Side-chain changes in a nanobody against ribosomal protein eL31

We start with a nanobody of 116 residues that has no reliably modelled position on its target, the archaeal large ribosomal subunit protein eL31. All the structures and binding outcomes we will discuss come from computation, and none has been measured.

The target sequence is: MADDELQLERIYTIPLRKLYRVPRTRRAPVAMRIVEDFLVRHMKPERDGVAVRTAAEARKGKSEERALFIDPPVNEAIWARGIEKPPSRIRVRALKFEDGSVVVHLAE

The starting nanobody is: QLQLVESGGGLVQAGGSMRLSCAASGTISLYFMGWHRQAPGKQRELVAKIRQVRAKYDDSVKGRFTISRDNTKNTVYLQMNSLKVEDTAVYYCAARDLTSREWAYWGQGTQVTVSS

Computed backbone of the complex, before any changes:
């Protein structure tokens, strides 16, 4: 059985200031997109040895084949004060495994 | 400490199916979860493991066994299809921290017996 060991661990504080340019009713969904795009850019998740280029690509495929998994508490933290009031930054722990996949947890 | 309790084992005819469950006493979202088995006179072997959603299998069970997890219920499952006599073993649920190489938490085991 192929080994799937931790290759890289990083803690990021992801700024969300771009949201102040976004209509209030779209801020929380756009915040999640910003977090996903940041992690794709910085952690370079892979599917079958090939780097994904966008957050949409990272979410494609069957659940066991996803290149980027964001733990639900990250989304919950963004939505905690409603759609209009995401935090100005969010701190996450990103773990990249030997198969190239990335798992992301809330770090507070 | 995370406590694990297996259920669902028993006697089944060759070619049959069986589903094992593993209930955890706490949150499993940050663990590798795995099923191991130990046949009489053999060493315990990893049969299947699952990180978040990505599963990996021993070659002897690929295509027949499916591991899954439900983090909201803190439960792990092993669906075993097309069972063979050589699948007869005690099956153990185990957990390993994502940053560790060691399976640190183990259940008591559940007997699976496949008759011809």
């Amino acid at each position: 059985m192929a080994d799937d060991e931790l290759q890289l661990e990083r803690i990021y504080t992801i700024p969300l200031r771009k949201l102040y340019r976004v209509p209030r009713t779209r801020r929380a969904p756009v915040a999640m997109r910003i977090v996903e795009d940041f992690l794709v850019r910085h952690m370079k998740p892979e599917r079958d040895g090939v780097a994904v280029r966008t957050a949409a690509e990272a979410r494609k495929g069957k659940s066991e084949e996803r290149a980027l998994f964001i733990d639900p508490p990250v989304n919950e933290a963004i939505w905690a004060r409603g759609i209009e009031k995401p935090p100005s930054r969010i701190r996450v722990r990103a773990l990249k495994f030997e198969d190239g996949s990335v798992v992301v947890h809330l770090a507070e | 400490q995370l406590q694990l309790v297996e259920s669902g084992g028993g006697l089944v005819q060759a070619g049959g199916s069986m589903r094992l469950s593993c209930a955890a006493s706490g949150t499993i979202s940050l663990y590798f979860m795995g099923w191991h088995r130990q046949a009489p006179g053999k060493q315990r072997e990893l049969v299947a493991k699952i990180r978040q959603v990505r599963a990996k299998y021993d070659d002897s069970v690929k295509g027949r066994f499916t591991i899954s997890r439900d983090n909201t219920k803190n439960t792990v499952y092993l669906q075993m299809n097309s069972l063979k006599v050589e699948d007869t073993a005690v099956y153990y649920c185990a957990a390993r921290d994502l940053t560790s190489r060691e399976w640190a938490y183990w259940g008591q085991g559940t007997q699976v017996t496949v008759s011809s």

Residues are numbered consecutively along each chain, without an antibody numbering scheme. We compare each mutant with the best design so far, which we call the parent.

We begin with K56Y in CDR2, the nanobody's second binding loop, where the uncertain placement leaves Lys56 without assignable partners. Predicted binding is essentially unchanged. The tyrosine version is no easier to place, and we keep the lysine.

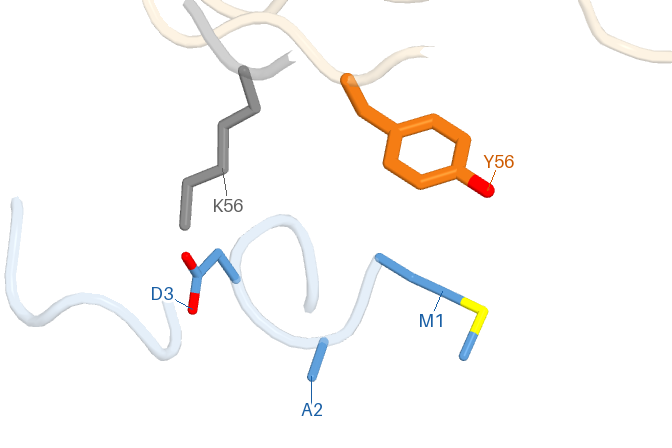
K56Y near target Met1, Ala2 and Asp3, with the old side chain in gray, the new one in orange and target residues in blue. Each close-up shows one of several predicted models, with close polar atoms joined by dashes; some don't hold up in repeat predictions, and the text doesn't count them.

R54H changes Arg54 in the same loop, whose contacts are equally uncertain. This mutant is predicted to bind better and becomes the parent. The nanobody now has a defined position, with His54 lightly brushing the target's Asp4, Glu64, Arg66, Asp99 and Ser101. Such faint contacts explain little, though the shorter histidine may fit where arginine was crowded.

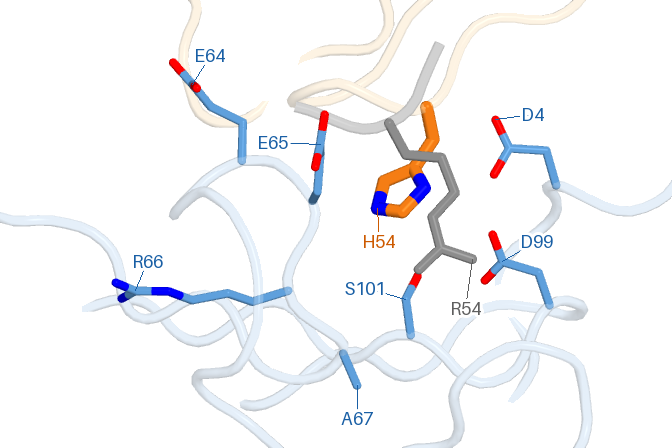
R54H among target Asp4, Glu64, Arg66, Asp99 and Ser101.

In CDR3, L98R replaces a leucine that rests against target Leu95 and Phe97. Predicted binding is greatly reduced, and the complex can no longer be modelled reliably. This hydrophobic patch on a target strand probably offers nothing to repay the cost of burying a charge.

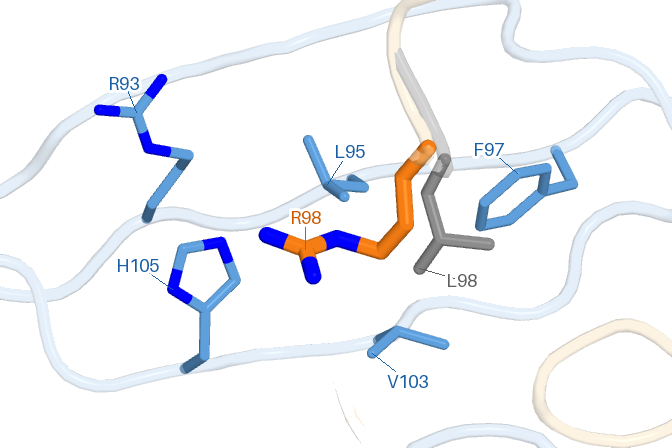
L98R laid onto the parent's pose, by target Leu95 and Phe97.

L30Y/R101N changes Leu30 in CDR1, which lies against target His105, and Arg101 in CDR3, which lies against target Glu5. The pair is predicted to bind worse. With its placement uncertain and both mutations made at once, we cannot say which is responsible, and neither is kept.

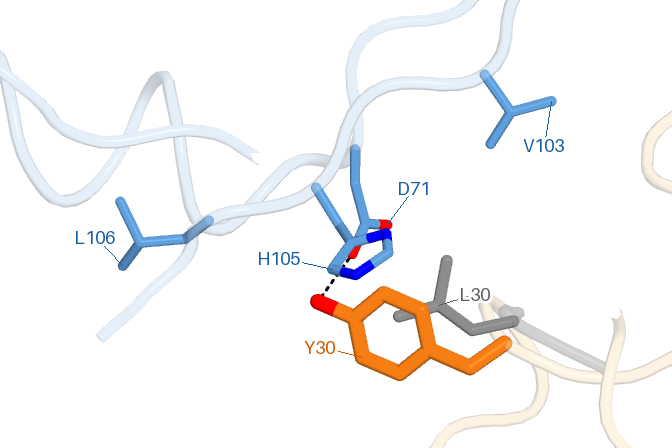
L30Y near target Asp71, Val103 and His105.

S29T/L30H stays within CDR1, where Ser29 hydrogen-bonds to target Asp71 and Leu30 meets target His105. Predicted binding is improved, and both mutations go forward. His30 keeps the packing against His105 and forms a hydrogen bond to Asp71, while Thr29 only grazes those residues. Elsewhere, the nanobody's Gln52 and Asn71 gain contacts with target Glu64. A ring that can both pack and hydrogen-bond seems suited to this polar spot, but the credit belongs to the pair.

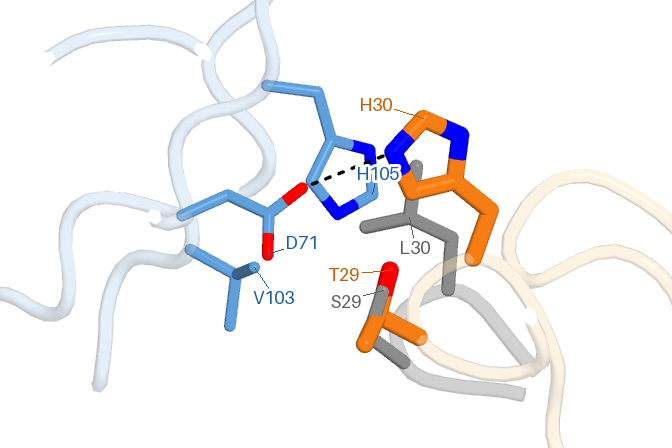
S29T/L30H beside target Asp71, Val103 and His105.

Now take R51K in CDR2. Arg51 forms salt bridges with target Asp4 and Asp99, hydrogen-bonds to Ser101 and lies against Asp4 and Phe97. The mutant is far inferior by the score and has no dependable position. Lysine keeps the charge, so the site likely needs arginine's flat guanidinium group, which can donate hydrogen bonds in several directions.

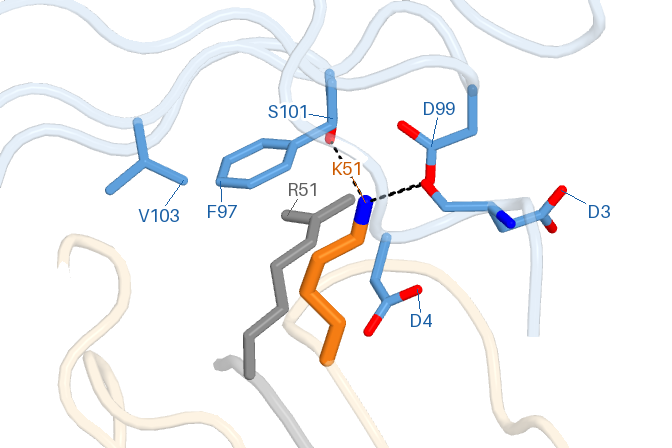
R51K with target Asp4, Phe97, Asp99 and Ser101.

Next door, Q52L replaces a glutamine that hydrogen-bonds to target Glu64 and presses against Glu64, Phe69 and Val103. It is predicted to bind better, and Leu52 joins the parent. The leucine stays against Glu64 and Phe69, although the hydrogen bonds to Glu64 from this position and from the nanobody's Asn71 disappear. Meanwhile, the nanobody's Thr29 settles against target Phe69 and gains a hydrogen bond to Asp71 and a backbone hydrogen bond with His105. A nonpolar neighbour may suit the Phe69 ring and let CDR1 sit closer.

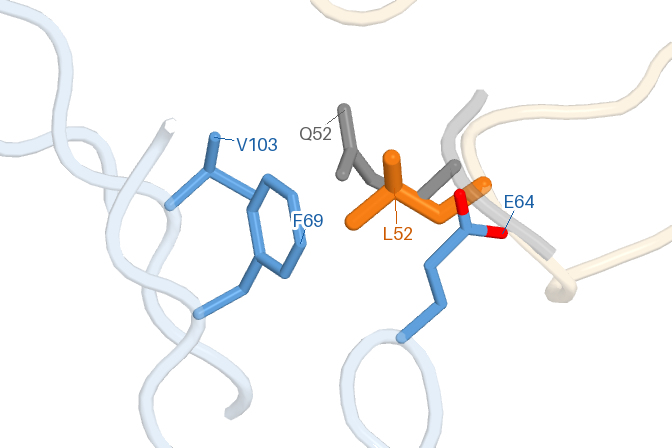
Q52L next to target Glu64, Phe69 and Val103.

T99P alters a CDR3 threonine in contact with target Leu6 and Leu95. Predicted binding is sharply reduced, and the nanobody's placement becomes unclear. Proline restricts the backbone and removes an amide hydrogen, so it may distort the loop that also presents Leu98.

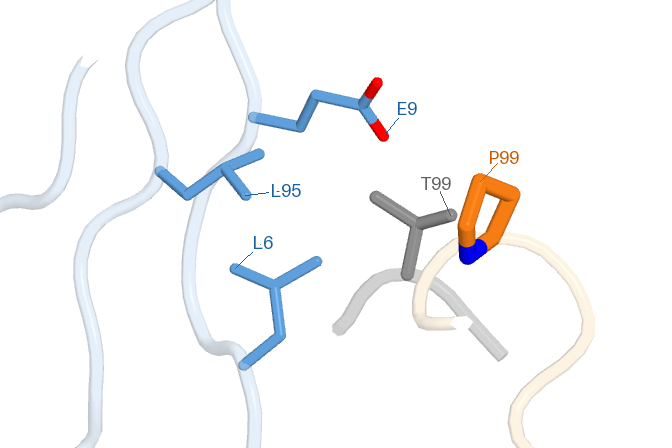
T99P laid onto the parent's pose, near target Leu6, Glu9 and Leu95.

K49V takes us to the target's N-terminus, where Lys49 of CDR2 lies along Met1 and forms a salt bridge with Glu5. This mutant is predicted to bind far worse. Valine hardly reaches Met1, and the nanobody also loses Thr29's packing against target Phe69 and a hydrogen bond from His54 to target Asp99. Lysine's length and charge probably anchor this end and help position the rest.

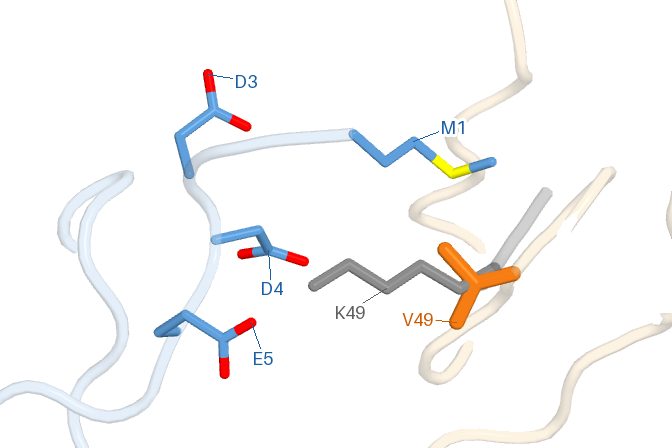
K49V by target Met1, Asp3, Asp4 and Glu5.

R51N puts asparagine in place of the arginine that engages target Asp4, Phe97, Asp99 and Ser101. Predicted binding is much reduced, with no trustworthy arrangement of the complex. A short, neutral amide presumably cannot span the aspartates or balance their charge.

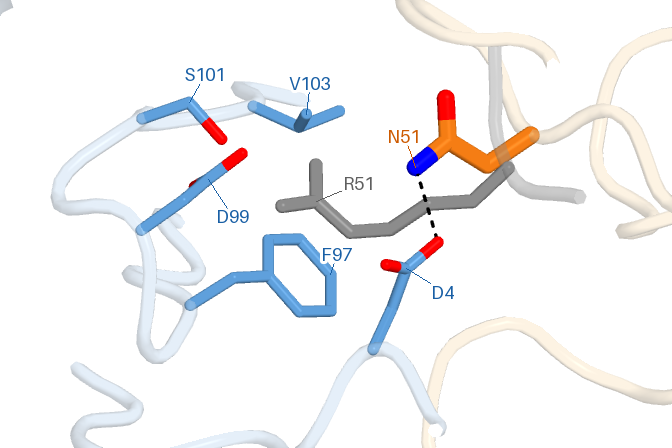
R51N among target Asp4, Phe97, Asp99 and Ser101.

K56Y now comes up in a parent where Lys56 rests against target Met1 and Asp4. It is inferior by the score. Tyr56 finds no lasting partner, and despite some contacts gained elsewhere, the nanobody's Lys49 loses its packing with target Met1, as does Thr29 with target Phe69. The same mutation may have been harmless at the start because there was no settled interface to disturb.

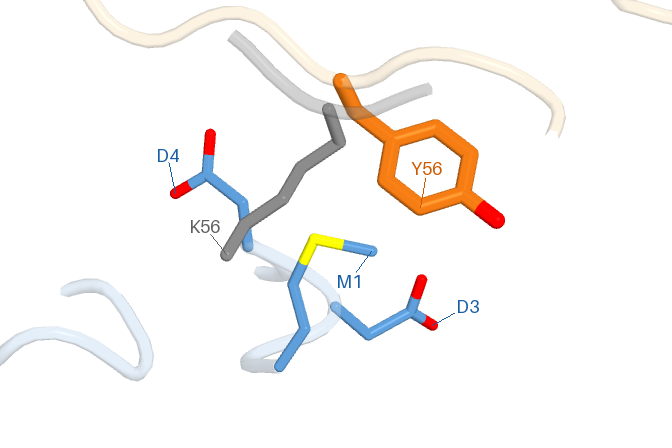
K56Y beside target Met1, Asp3 and Asp4.

R51K/R96Y changes both Arg51, which bridges target Asp4 and Asp99, and Arg96 in CDR3, which forms a salt bridge with target Glu5. The mutant is predicted to bind far worse and cannot be placed with any certainty. R51K alone was very costly in an earlier parent, so we learn little about R96Y itself.

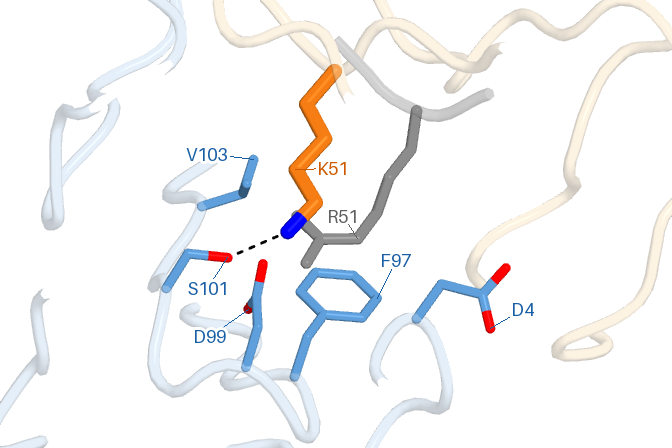
R51K near target Asp4, Phe97, Asp99 and Ser101.

K56I substitutes a branched hydrocarbon for the lysine lying against target Met1 and Asp4. Predicted binding is reduced. Ile56 actually contacts the whole target stretch from Met1 to Asp4, yet the nanobody's Lys49 and Thr29 lose the same packing as they did with tyrosine. Both replacements remove a positive charge beside acidic residues, which may matter more than added contact.

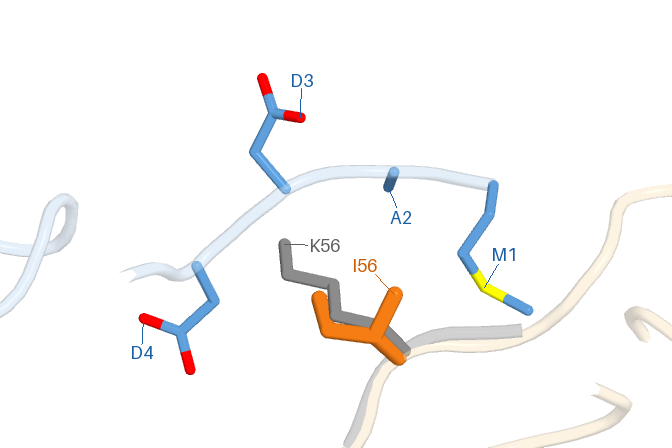
K56I along target Met1, Ala2, Asp3 and Asp4.

R51W puts an aromatic side chain where arginine meets target Phe97, Ser101, Asp4 and Asp99. By the score it is far inferior, and its position is unresolved. Tryptophan could in principle stack with Phe97, but it is bulky and cannot make the salt bridges, which likely explains the loss.

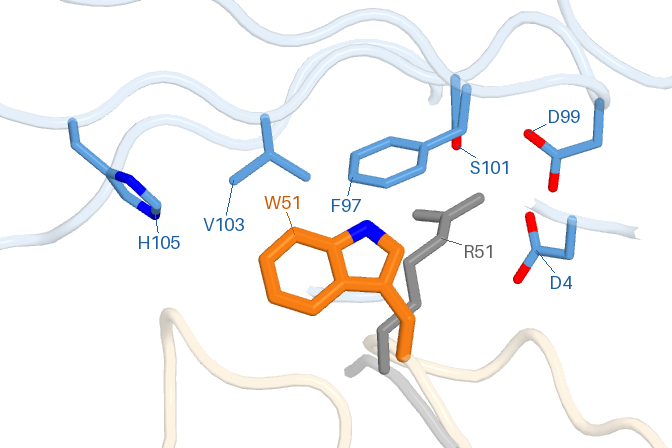
R51W laid onto the parent's pose, with target Asp4, Phe97, Asp99 and Ser101.

R101K changes a CDR3 arginine that now only skims target Glu5. The mutant is superior by the score and becomes the parent. Lys101 has the same charge and the same marginal contact, so the contacts do not explain the gain.

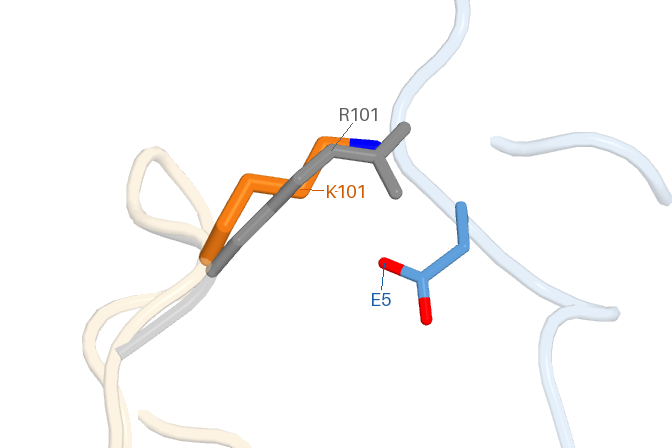
R101K near target Glu5.

In CDR1, F32K replaces a phenylalanine that sits against target Phe97. Predicted binding is greatly reduced. Lys32 hydrogen-bonds to the backbone of target Asp4 instead, while the nanobody's Lys49 loses its salt bridge to target Glu5, and Thr29 and Lys56 lose packing with target Phe69 and Asp3, respectively. The new bond probably cannot make up for the aromatic contact and the disturbance around it.

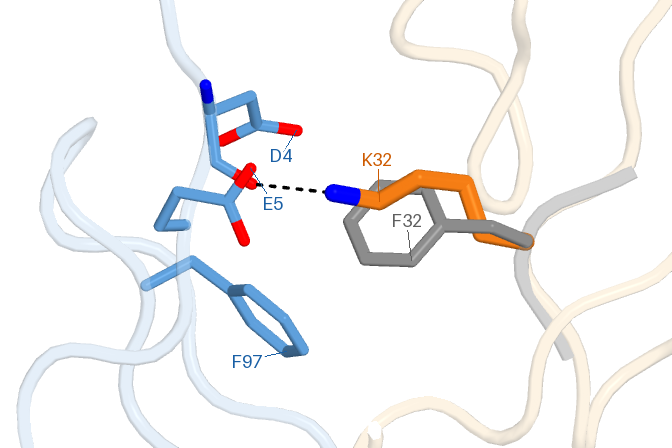
F32K with target Asp4, Glu5 and Phe97.

D58E lengthens an acidic CDR2 residue in faint contact with target Met1. Predicted binding is about unchanged, so Asp58 stays. The glutamate touches Met1 just as lightly, as we might expect at the rim of an interface.

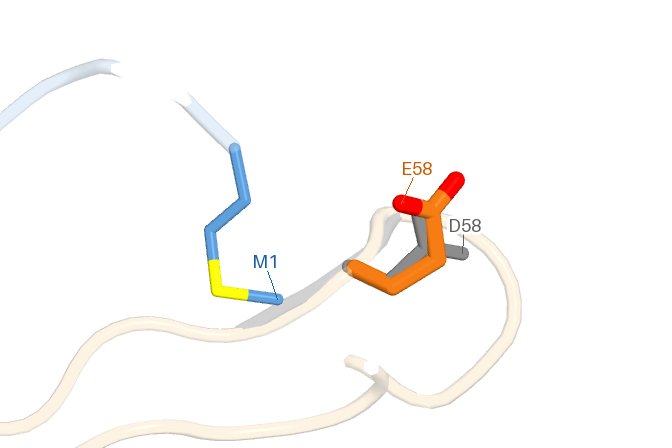
D58E near target Met1.

R51N returns, now with Lys101 in the parent and Arg51 still engaging target Asp4, Phe97, Asp99 and Ser101. It is again predicted to bind far worse, with no settled placement. The change in CDR3 evidently does not relieve the need for this arginine.

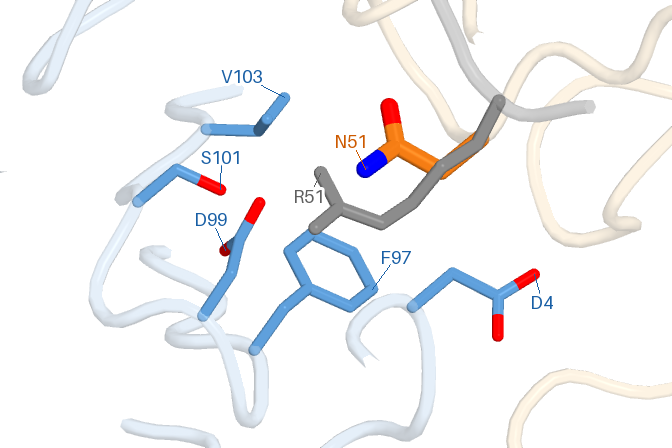
R51N beside target Asp4, Phe97, Asp99 and Ser101.

Y57I replaces a CDR2 tyrosine that just reaches target Met1. Predicted binding is effectively unchanged, and the parent stays. Isoleucine makes a similarly slight contact, suggesting that the ring contributes little here.

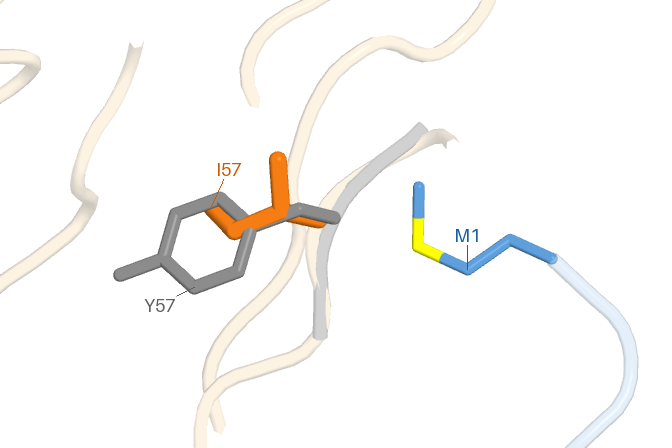
Y57I near target Met1.

The best design of the series therefore carries S29T/L30H/Q52L/R54H/R101K. It is predicted to bind far better than the start, and its interface is modelled with confidence.

Its sequence is: QLQLVESGGGLVQAGGSMRLSCAASGTITHYFMGWHRQAPGKQRELVAKIRLVHAKYDDSVKGRFTISRDNTKNTVYLQMNSLKVEDTAVYYCAARDLTSKEWAYWGQGTQVTVSS

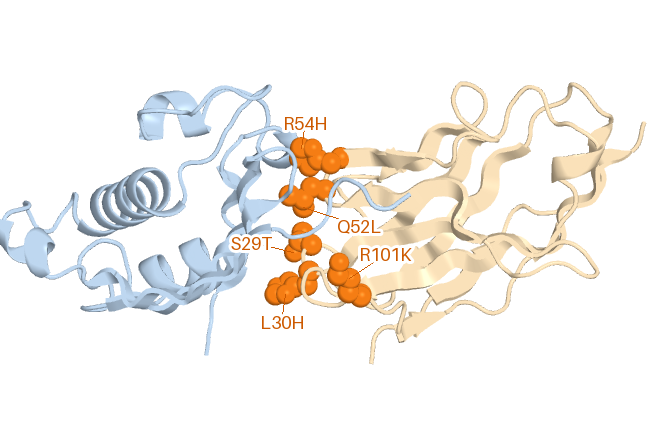
The whole final complex, with the target in pale blue, the nanobody in pale orange and the side chains that differ from the start as orange spheres.

So what does this target want from a binder? The predictions favor well-placed positive charge against its acidic residues. Above all they favor Arg51, which joins target Asp4 and Asp99 and which lysine, asparagine and tryptophan all fail to replace. They also favor Lys49 by target Glu5 and Lys56 by target Asp3. The nanobody's Arg96 and framework Arg69 make modelled salt bridges to target Glu5 and Glu64, respectively, though neither is tested alone.

Against the target's strands, the predictions favor nonpolar side chains: Phe32 on target Phe97, Leu98 on Leu95 and Phe97, and Leu52 on Phe69. Beside target Asp71 and His105 they favor the hydrogen-bonding pair Thr29 and His30. They prefer histidine to arginine at nanobody position 54, where it ends up hydrogen-bonded to target Asp99, and lysine to arginine at 101 for no evident reason.

Nanobody positions 57 and 58 appear tolerant of the changes tried. What the predictions tell us to avoid is putting positive charge into the hydrophobic contacts at 32 and 98, removing it from 49 or 56, replacing Arg51, or exchanging Thr99 for proline.